Q: What is the target?

A: A CdiI C-terminal domain-containing protein from Komagataeibacter nataicola. The site combines aromatic side chains on strands with loops rich in acidic residues.

Q: What are the starting sequences?

A: The target: MVDIMITGYLLKDIFKSYTRAQIMFDLFFTSEGRMFGEAGYNGSIKIGNFSENFFSNNIFFNARQYQEQWLAAAERVLSNGKSYFLVNVYDPDMANFFTSWPCSVIDGTVYIQNQIIFADQYCLSDILSFQTNLGEIEFIDEDGEKFSTWQTDLHAMQQFRTKMRHLLA

The binder, an antibody Fv: VH: EVQLVESGAEVVKPGASVKMSCKASGYRFTKGIFHWIKQTPGQGLEWIGAIRVISGKSSYTQKFKVKATLTSDKSSSTAYMQLSSLTSEDSAVYFCARERRRTHFGMDYWGQGTSVTVSS VL: DIVMTQSPASLTVSLGQRATISCRASKSVSEFYNSFLHWYQQRPGQPPKLLIYLTSNLESGVPARFNGSGSGTDFTLNIHPVEEEDAATYYCQHSMFKPPTFGSGTKLEIK

Folding the sequences together gives this model.
């Protein structure tokens, strides 16, 4: 007899079910592409049941530089409870902004927003070294209106960090 | 209700300086980004610069980098612009405007304008 | 600097008809999430007023007869049906690159 079917179940079936049900945070590129005359990478972010596509130009960062920032950002979430993932980076001498997903950990929950980093407020080296307050998210704006905010947990972030470490090894 | 109230009209001599104010109310001033825009009669709108209140950092076009100085005072919820070494080319209406973070550098509220006349 | 070219410089439109104002940027002002192009209305003797932000979003209190569209370098403001209160100068403005710049304006007259 194979493993006991009543009290045991095939490890493959359990593992498959858990793997599909437990993807709670992911950030990845899917393909190369062009958008508005700029070459770059198509990608997606997944936060719990939420999913959104994005395009990352390759004028200033290549794919590895984005992914290295994502790994560093995940490590920062786990060690400091505040971080941000950069998904579109332009030449800071030309652009007013970068596109980011800042994160804050509150009571074991990871809160994530989609925000603009103002390029004239921070130099790029401070942004890349996390010497900014960008991970200190706020839930309401200056007029009292709520920002869209998504949630995941620290376990999902640990799984994402492990994935990124393997990808970049 | 968000309001931006600018200081009154100025008539000045060439070579003088002028400092105009923009008092804000109805929102959290310290999170604000303020723009200053010049409009001459019959002309379009010309961006001068902006200041971010929380950091005190300002930026300017090359044309105004020496001409204009932007400051703010959190305790009075007021942004300031000083124009120096005035000439007749500086005669214009000067607007302050608030940038709302959701508009990604769109200017959703404007002051009524400060008229500056430089006459010899 | 990004040059914003508006056309026409002026137009006259009959009450109730459609006004169409074009804005062209010398470089794309769009990225995946947003097109950083805004429209302002300025009536005589008044400051500019934000009408439309991020290409197509109406600012609070702006009537639905105003409509913005476009992407990349080419943008359009439509006003339909045109009403008497719409007589004004209209400006486009980009905010993607340093410095933000305005179009030269389009004066709308109602006959």
């Amino acid at each position: 007899m194979v493993d006991i079917m009543i009290t045991g179940y095939l490890l493959k079936d359990i593992f498959k079910s858990y793997t599909r049900a437990q993807i709670m945070f992911d950030l990845f590129f899917t393909s190369e592409g062009r958008m508005f005359g700029e070459a770059g990478y198509n990608g997606s972010i997944k936060i719990g049941n939420f999913s959104e596509n994005f395009f990352s130009n390759n004028i200033f960062f290549n794919a590895r530089q984005y992914q290295e920032q994502w790994l560093a950002a995940a490590e920062r979430v786990l060690s400091n409870g505040k971080s941000y993932f950069l998904v579109n980076v332009y030449d800071p001498d030309m652009a007013n902004f970068f596109t980011s997903w800042p994160c804050s950990v509150i009571d074991g929950t990871v809160y994530i927003q989609n925000q603009i980093i103002f390029a004239d407020q921070y130099c790029l080296s401070d942004i890349l070294s996390f010497q900014t307050n960008l991970g200190e998210i706020e839930f309401i704006d200056e007029d009292g209106e709520k920002f869209s905010t998504w949630q995941t947990d620290l376990h999902a972030m640990q799984q994402f960090r492990t994935k990124m470490r393997h990808l970049l090894a | 209700e968000v309001q931006l109230v600018e200081s009154g009209a100025e008539v000045v001599k060439p070579g003088a300086s002028v400092k105009m104010s923009c008092k804000a109310s109805g929102y959290r001033f310290t999170k604000g980004i303020f723009h200053w825009i010049k409009q001459t009669p019959g002309q379009g709108l010309e961006w001068i610069g902006a200041i971010r209140v929380i950091s005190g950092k300002s930026s300017y076009t090359q044309k105004f980098k020496v001409k204009a100085t932007l400051t703010s005072d959190k305790s009075s919820s007021t942004a300031y612009m000083q124009l120096s070494s005035l000439t007749s080319e500086d005669s214009a209406v000067y607007f302050c405007a608030r940038e709302r973070r959701r508009t990604h550098f769109g200017m959703d509220y404007w002051g009524q304008g400060t008229s500056v006349t430089v006459s010899s | 600097d990004i040059v914003m070219t508006q056309s026409p410089a002026s137009l006259t439109v009959s009450l109730g008809q459609r006004a169409t104002i074009s804005c062209r940027a010398s470089k794309s002002v769009s990225e995946f999430y947003n097109s950083f192009l805004h429209w302002y209305q300025q009536r005589p003797g008044q400051p500019p007023k934000l009408l439309i932000y991020l290409t197509s979003n109406l600012e609070s209190g702006v009537p639905a007869r105003f409509n913005g569209s476009g992407s990349g370098t080419d943008f359009t403001l439509n006003i339909h049906p045109v009403e008497e209160e719409d007589a004004a100068t209209y400006y486009c403005q980009h905010s993607m690159f340093k410095p933000p710049t305005f179009g030269s304006g389009t004066k709308l007259e109602i006959k």

Numbering is sequential along each chain. Binder residues are marked heavy or light; the rest are the target's. Nothing here is measured: all structures and binding effects are predictions. Each candidate is compared with the best design so far, the template, which changes only when stated.

Q: Heavy Arg52 pairs with Asp120, light Glu31 touches Phe97, light Phe32 rests on Met35 and Asn53 through Phe55, and light Ser95 hydrogen-bonds Asn96. Do heavy Arg52Lys with light Glu31Asp, Phe32His and Ser95Tyr raise, lower or preserve binding?

A: They lower predicted binding sharply. No reliable pose emerges, so contacts cannot explain why.

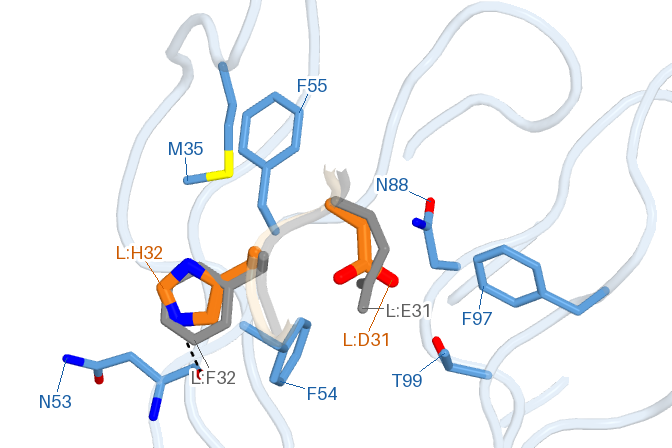
Light Phe32His and Glu31Asp near Phe54 and Phe97, with old side chains gray, new ones orange and target residues blue. Throughout, dashed lines are the polar contacts of just the one model drawn; the text counts only contacts that most of the models share.

Q: Heavy Arg98 pairs with Asp143, heavy Arg100 grazes it, light Phe32 meets Phe54, and light Phe97 touches Ala95. Is a candidate with heavy Arg98Lys and Arg100Tyr plus light Phe32Pro and Phe97Tyr stronger or weaker?

A: Far weaker in prediction, again without a dependable pose. Proline might distort CDR-L1, but no substitution is isolated.

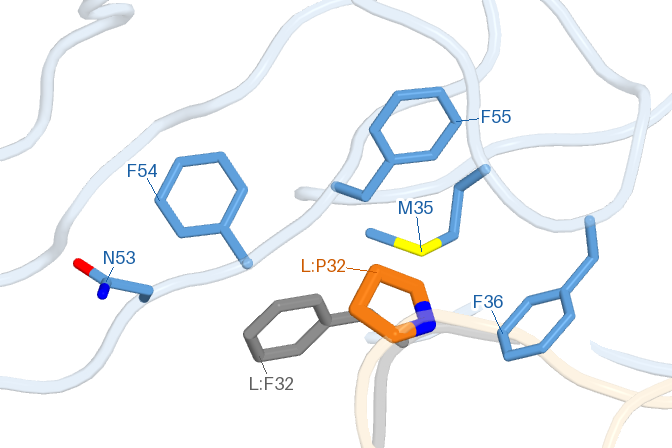
Light Phe32Pro near Met35, Phe54 and Phe55.

Q: What's the verdict on heavy Arg52Tyr, Glu99Gln and His104Asp with light Phe32His? The old residues respectively pair with Asp120, brush Phe118 and Glu142, touch Ile116, and rest on Phe54 and its neighbors.

A: Favorable: stronger predicted binding, and this becomes the template. Heavy Tyr52 lies against Phe118, Asp120 and Gln121, heavy Gln99 against Phe118, and heavy Asp104 against Phe97. Light His32 keeps its predecessor's contacts, while light Lys98 now pairs with Asp120. Better packing around Phe118 may contribute.

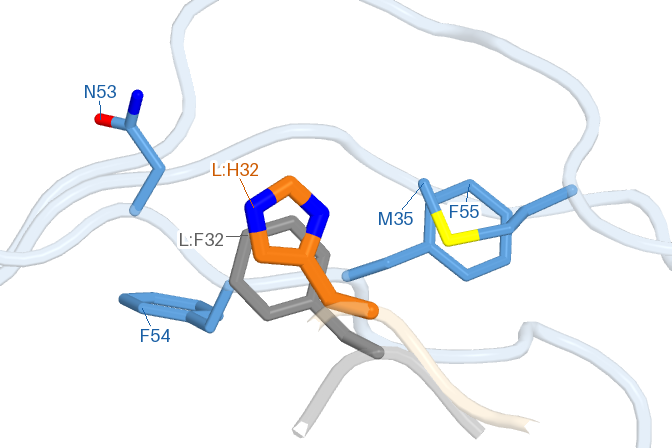
Light Phe32His beside Met35, Asn53, Phe54 and Phe55.

Q: Consider heavy Ile54Asp and Lys57Arg in CDR-H2, where one residue grazes Gln121 and the other leans on it. How does binding move?

A: It is predicted to rise, so both enter the template. Heavy Asp54 hydrogen-bonds Gln121; heavy Arg57 bonds to Asp120's backbone and lies against Tyr122. Matching this loop's polar groups plausibly helps.

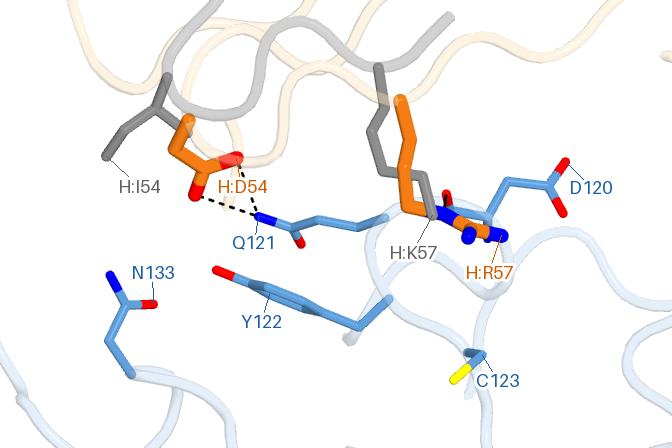
Heavy Lys57Arg and Ile54Asp near Asp120, Gln121 and Tyr122.

Q: Heavy Tyr27 touches Glu142, heavy Arg102 meets Gln115 and Phe147, light Phe36 touches Phe97, and light Lys98 pairs with Asp120. Stronger or weaker with heavy Tyr27Ser and Arg102His plus light Phe36Tyr and Lys98Asn?

A: Neither; modelled binding is equivalent. Heavy Ser27 and His102 add hydrogen bonds to Asp143 and Gln115, perhaps offsetting lost salt bridges to Asp120 and Glu138.

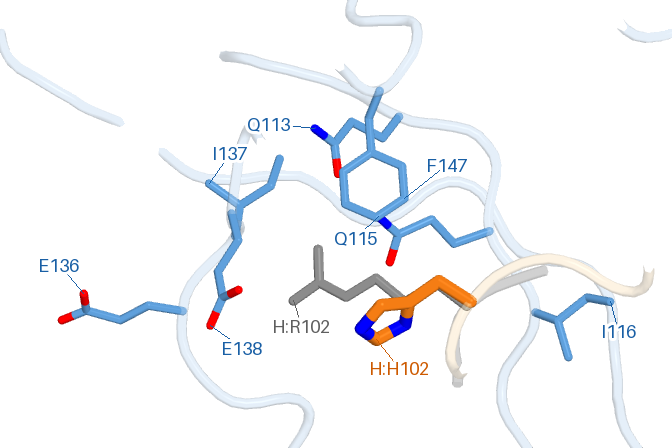
Heavy Arg102His near Gln115, Ile116 and Phe147.

Q: What's the verdict on heavy Tyr27Phe, Ser59Ile, Thr103Val and Asp108Gly? The originals respectively touch Glu142, hydrogen-bond Asp120, graze Ile116, and sit near like-charged Asp143.

A: Unfavorable: weaker predicted binding. Heavy Ile59 cannot keep the hydrogen bond, and salt bridges to Asp141 and Glu138 disappear. These losses may outweigh any relief of repulsion.

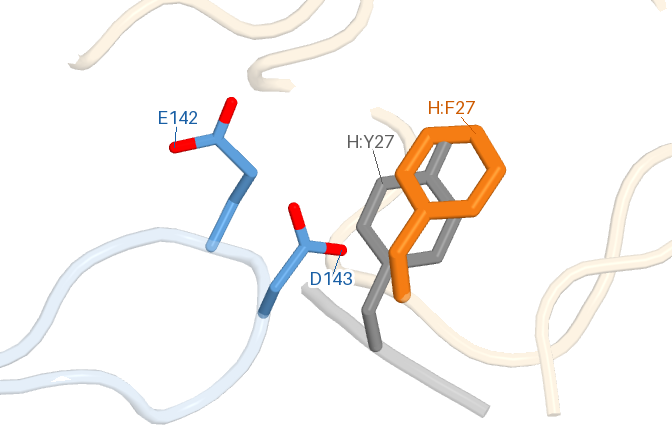
Heavy Tyr27Phe near Glu142 and Asp143.

Q: Heavy Arg101 pairs with Glu138, light Phe36 touches Phe97, and light Ser95 hydrogen-bonds Asn96. What do heavy Arg101Lys with light Phe36Leu and Ser95Tyr do to binding?

A: They lower it in the model, although light Tyr95 reaches Phe118. Heavy Lys101 misses Glu138, but an equivalent candidate also lacks that bridge, so losing the ring of light Phe36 may matter too.

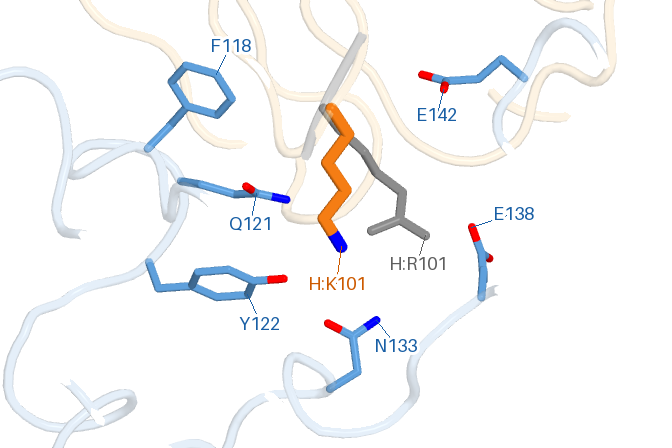
Heavy Arg101Lys near Glu138 and Glu142.

Q: Heavy Arg98 pairs with Asp143, while heavy Arg102 contacts Gln115, Ile116, Glu136 and Phe147. Is the Arg98Leu, Arg102Thr candidate stronger or weaker?

A: Weaker, as computed. Heavy Leu98 finds no lasting partner, and heavy Thr102 meets Gln115 and Phe118 but leaves Phe147. Removing two positive charges probably suits this acidic region poorly.

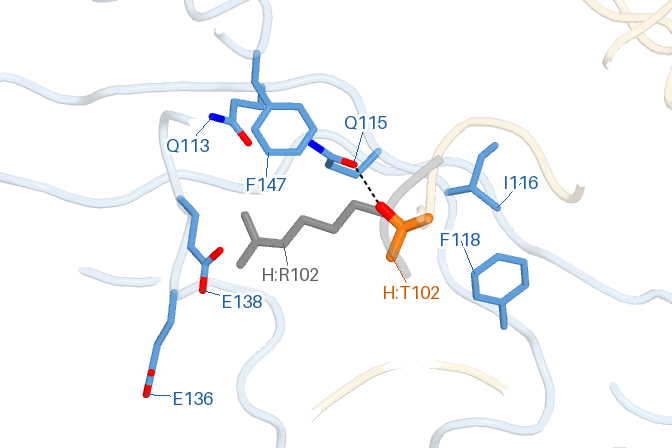
Heavy Arg102Thr near Gln115, Phe118 and Phe147.

Q: Light Ser28 skims Phe36, and light Phe97 rests on Tyr90. Your verdict on light Ser28Trp and Phe97Gln?

A: Unfavorable for predicted binding. Light Trp28 meets Phe36 and Gly37, but light Gln97 only brushes Met94 and Asn96. The added packing may not repay the lost aromatic contact.

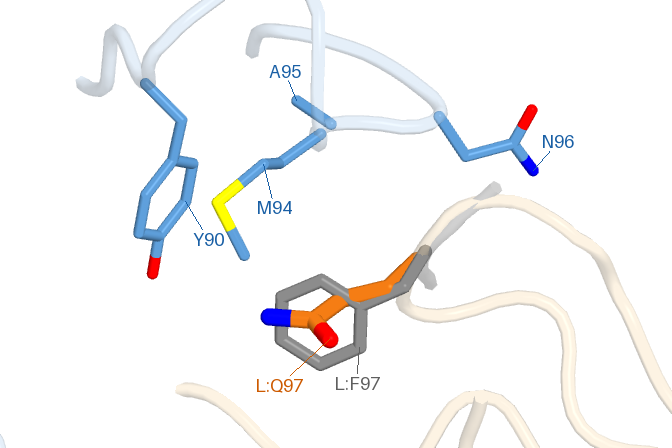
Light Phe97Gln near Tyr90, Met94 and Asn96.

Q: Consider heavy Thr103Ser and light Ser30Asp, replacing residues that graze Ile116 and touch Phe36. Does binding rise, fall or hold?

A: It is expected to fall. Their own contacts change little, but light Ser71 leaves Phe36 and light Tyr33 leaves Glu52. A charge beside the Phe36 ring may fit poorly.

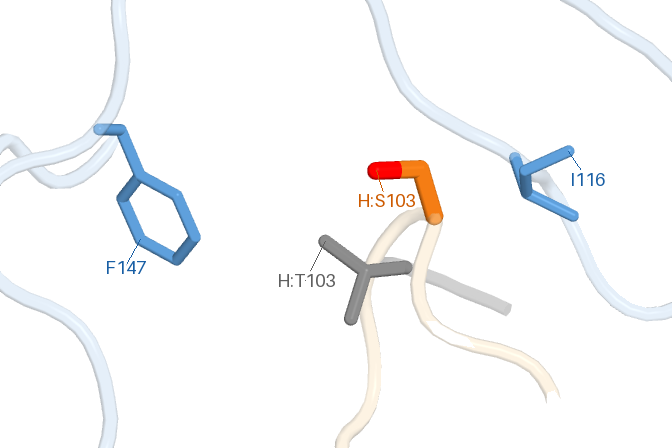
Heavy Thr103Ser near Ile116 and Phe147.

Q: Heavy Arg28 pairs with Glu138, and light His32 rests on Met35 and Asn53 through Phe55. Stronger or weaker with heavy Arg28Tyr and light His32Asn?

A: Neither, by prediction. Heavy Tyr28 loses the bridge but keeps a backbone bond to Glu142. Light Asn32 still touches Phe54 and hydrogen-bonds Phe55's backbone, possibly compensating.

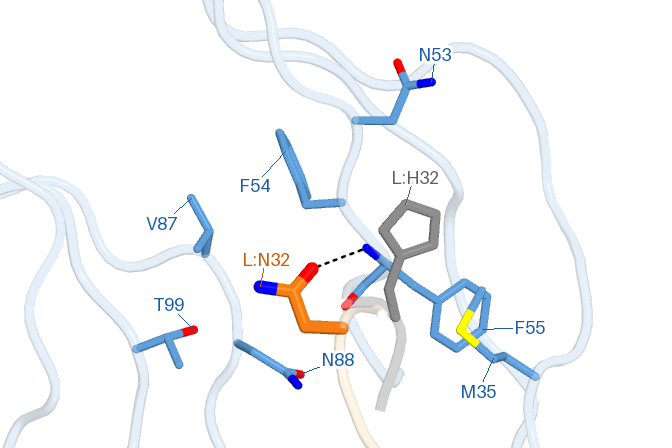
Light His32Asn near Phe54 and Phe55.

Q: What's the verdict on heavy Tyr27Phe and Ile33Arg with light Ser30Thr? The originals touch Glu142, Phe118 and Phe36, respectively.

A: Unfavorable: modelled binding weakens. Heavy Arg33 bonds to Asn96 and pairs with Asp120, but the pose shifts and heavy Tyr52 leaves Phe118 and Asp120. The longer side chain may crowd it out.

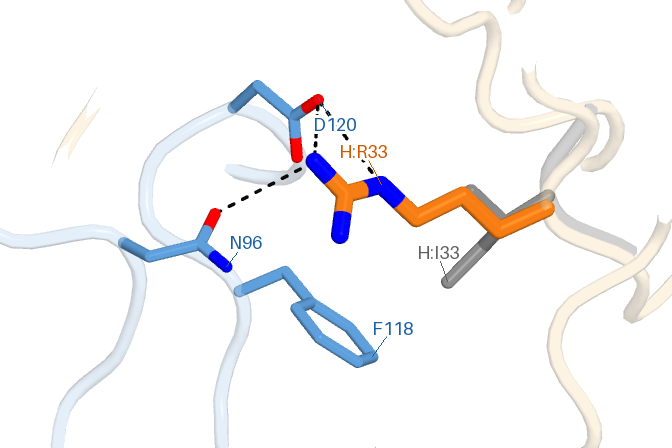
Heavy Ile33Arg near Asn96, Phe118 and Asp120.

Q: Heavy Thr103 grazes Ile116 and Phe118, heavy Phe105 now lacks a stable contact, and light Phe36 touches Phe97. How do heavy Thr103Tyr and Phe105Lys with light Phe36Tyr affect binding?

A: They raise predicted binding and join the template. Heavy Tyr103 hydrogen-bonds Asp141 and lies against Phe147, a plausible source of the gain. Light Tyr36 stays on Phe97. Heavy Lys105 has no steady partner, though its charge could help at a distance.

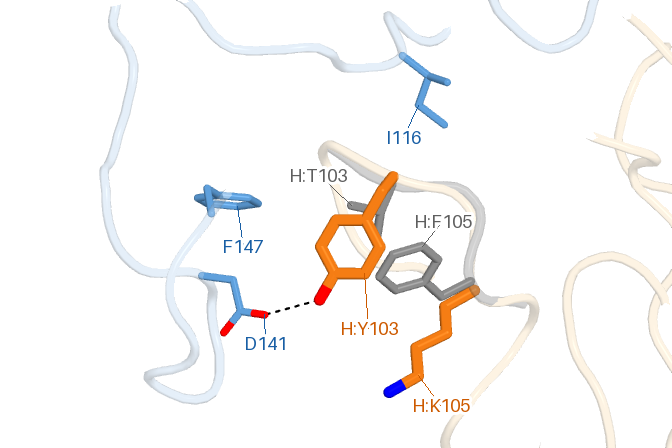
Heavy Thr103Tyr and Phe105Lys, with Ile116, Asp141 and Phe147.

Q: Light Tyr33 touches Glu52 and hydrogen-bonds Asn53's backbone; light Tyr36 meets Phe97. Is the Tyr33Phe, Tyr36Ile candidate stronger or weaker?

A: Weaker in prediction. Light Phe33 lacks the hydroxyl and touches Met35 instead, while light Ile36 meets Phe97 without a ring. Either loss could matter.

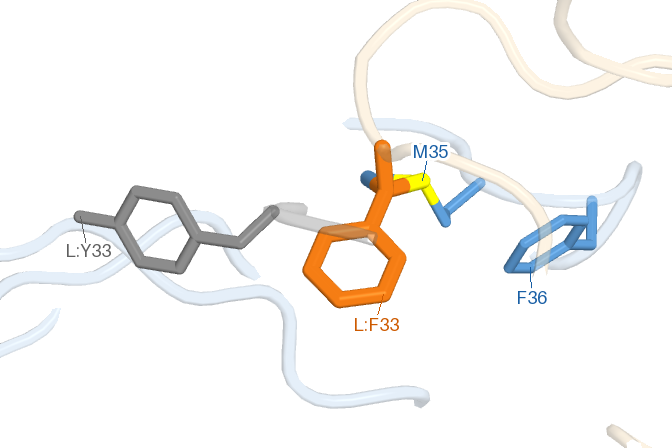
Light Tyr33Phe near Met35 and Phe36, with the old binder overlaid on the new pose.

Q: Heavy Tyr27 touches Glu142, heavy Arg57 spans Asp120, Tyr122 and Cys123, and light Met96 rests on Tyr90. Your verdict on heavy Tyr27Arg and Arg57Thr with light Met96Tyr?

A: Indifferent: no real predicted change. Heavy Arg27 stays on Glu142, and heavy Thr57 loses most contact. Light Tyr96 meeting Phe97 and light Lys27 pairing with Glu38 may compensate.

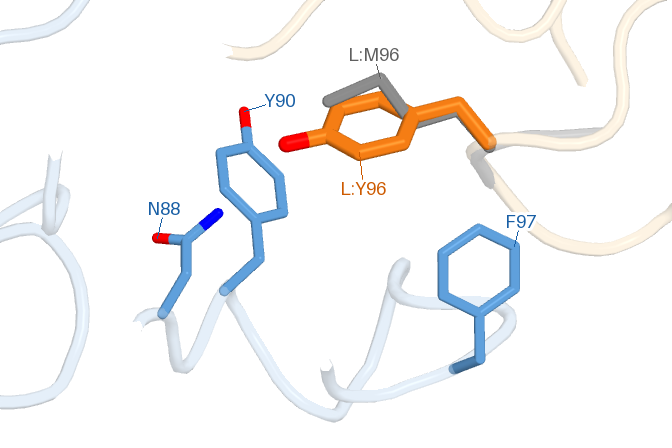
Light Met96Tyr near Tyr90 and Phe97.

Q: Consider heavy Tyr52Leu, Ser55Gln and Gln99Met with light Tyr36Val. The old residues respectively cover Phe118, Asp120 and Gln121, hydrogen-bond Gln121's backbone, touch Phe118, and touch Phe97. Does binding rise, fall or hold?

A: It falls steeply in the model. Heavy Leu52 retains only Gln121, heavy Gln55 bonds to Tyr122 instead, and heavy Asp104 leaves Phe97. Losing two aromatic rings plausibly loosens the fit.

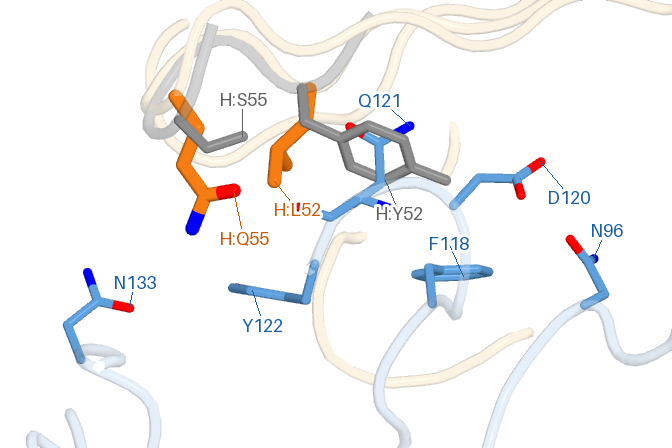
Heavy Tyr52Leu and Ser55Gln near Phe118, Gln121 and Tyr122.

Q: Heavy Arg100 pairs with Asp141 and Asp143, light Lys27 skims Glu38, and light Ser30 touches Phe36. Stronger or weaker with heavy Arg100Asn plus light Lys27Tyr and Ser30Met?

A: Much weaker, as predicted. Light Tyr27 hydrogen-bonds Glu38 and light Met30 stays on Phe36, but neutral heavy Asn100 forfeits both salt bridges, probably a substantial cost.

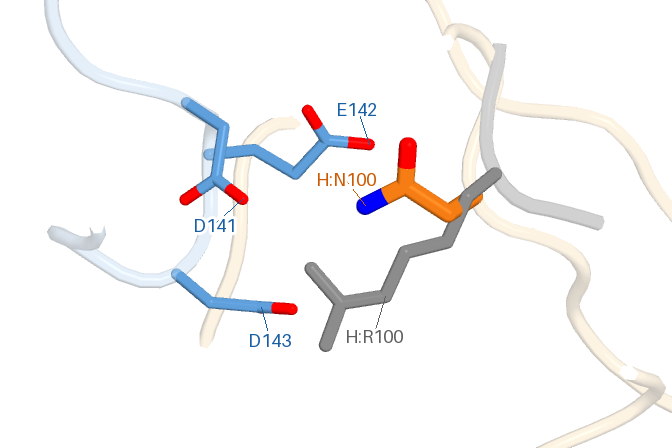
Heavy Arg100Asn near Asp141, Glu142 and Asp143.

Q: Which design is best overall?

A: The template carrying heavy Arg52Tyr, Ile54Asp, Lys57Arg, Glu99Gln, Thr103Tyr, His104Asp and Phe105Lys, with light Phe32His and Phe36Tyr. Its predicted binding far exceeds the start's, with a confidently modelled interface.

Its sequence: VH: EVQLVESGAEVVKPGASVKMSCKASGYRFTKGIFHWIKQTPGQGLEWIGAIYVDSGRSSYTQKFKVKATLTSDKSSSTAYMQLSSLTSEDSAVYFCARQRRRYDKGMDYWGQGTSVTVSS VL: DIVMTQSPASLTVSLGQRATISCRASKSVSEHYNSYLHWYQQRPGQPPKLLIYLTSNLESGVPARFNGSGSGTDFTLNIHPVEEEDAATYYCQHSMFKPPTFGSGTKLEIK

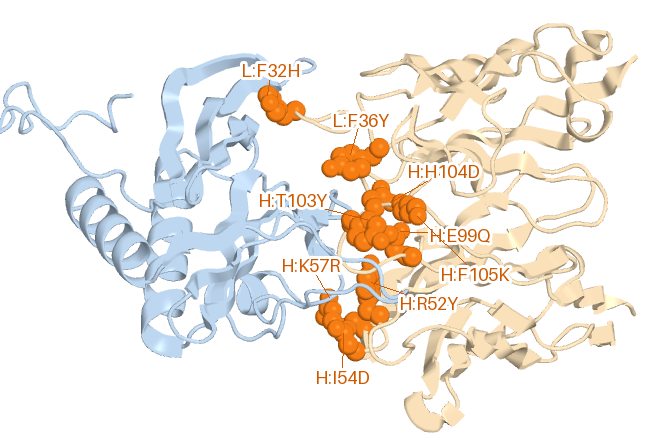
The final complex, target pale blue and binder pale orange, with substituted side chains as orange spheres.

Q: What does this target want from a binder?

A: Substitutions come in groups, so individual roles are inferred. The predictions favor arginines at heavy 98 and 100 facing Asp141 and Asp143, and tyrosines at heavy 52 against Phe118 and heavy 103 against Phe147. They favor polar partners for Asp120 and Gln121 at heavy 54, 55 and 59, tyrosine at light 33 by Asn53, and rings at light 36 against Phe97 and light 97 near Tyr90 and Met94. Heavy 57 and 102 and light 32 tolerate some variation.

They discourage removing the charges at heavy 98 and 100, aliphatic residues at heavy 52 or light 36, proline at light 32, and enlarging light Ser30. A new salt bridge, as from heavy Arg33, may not pay if neighboring packing is lost.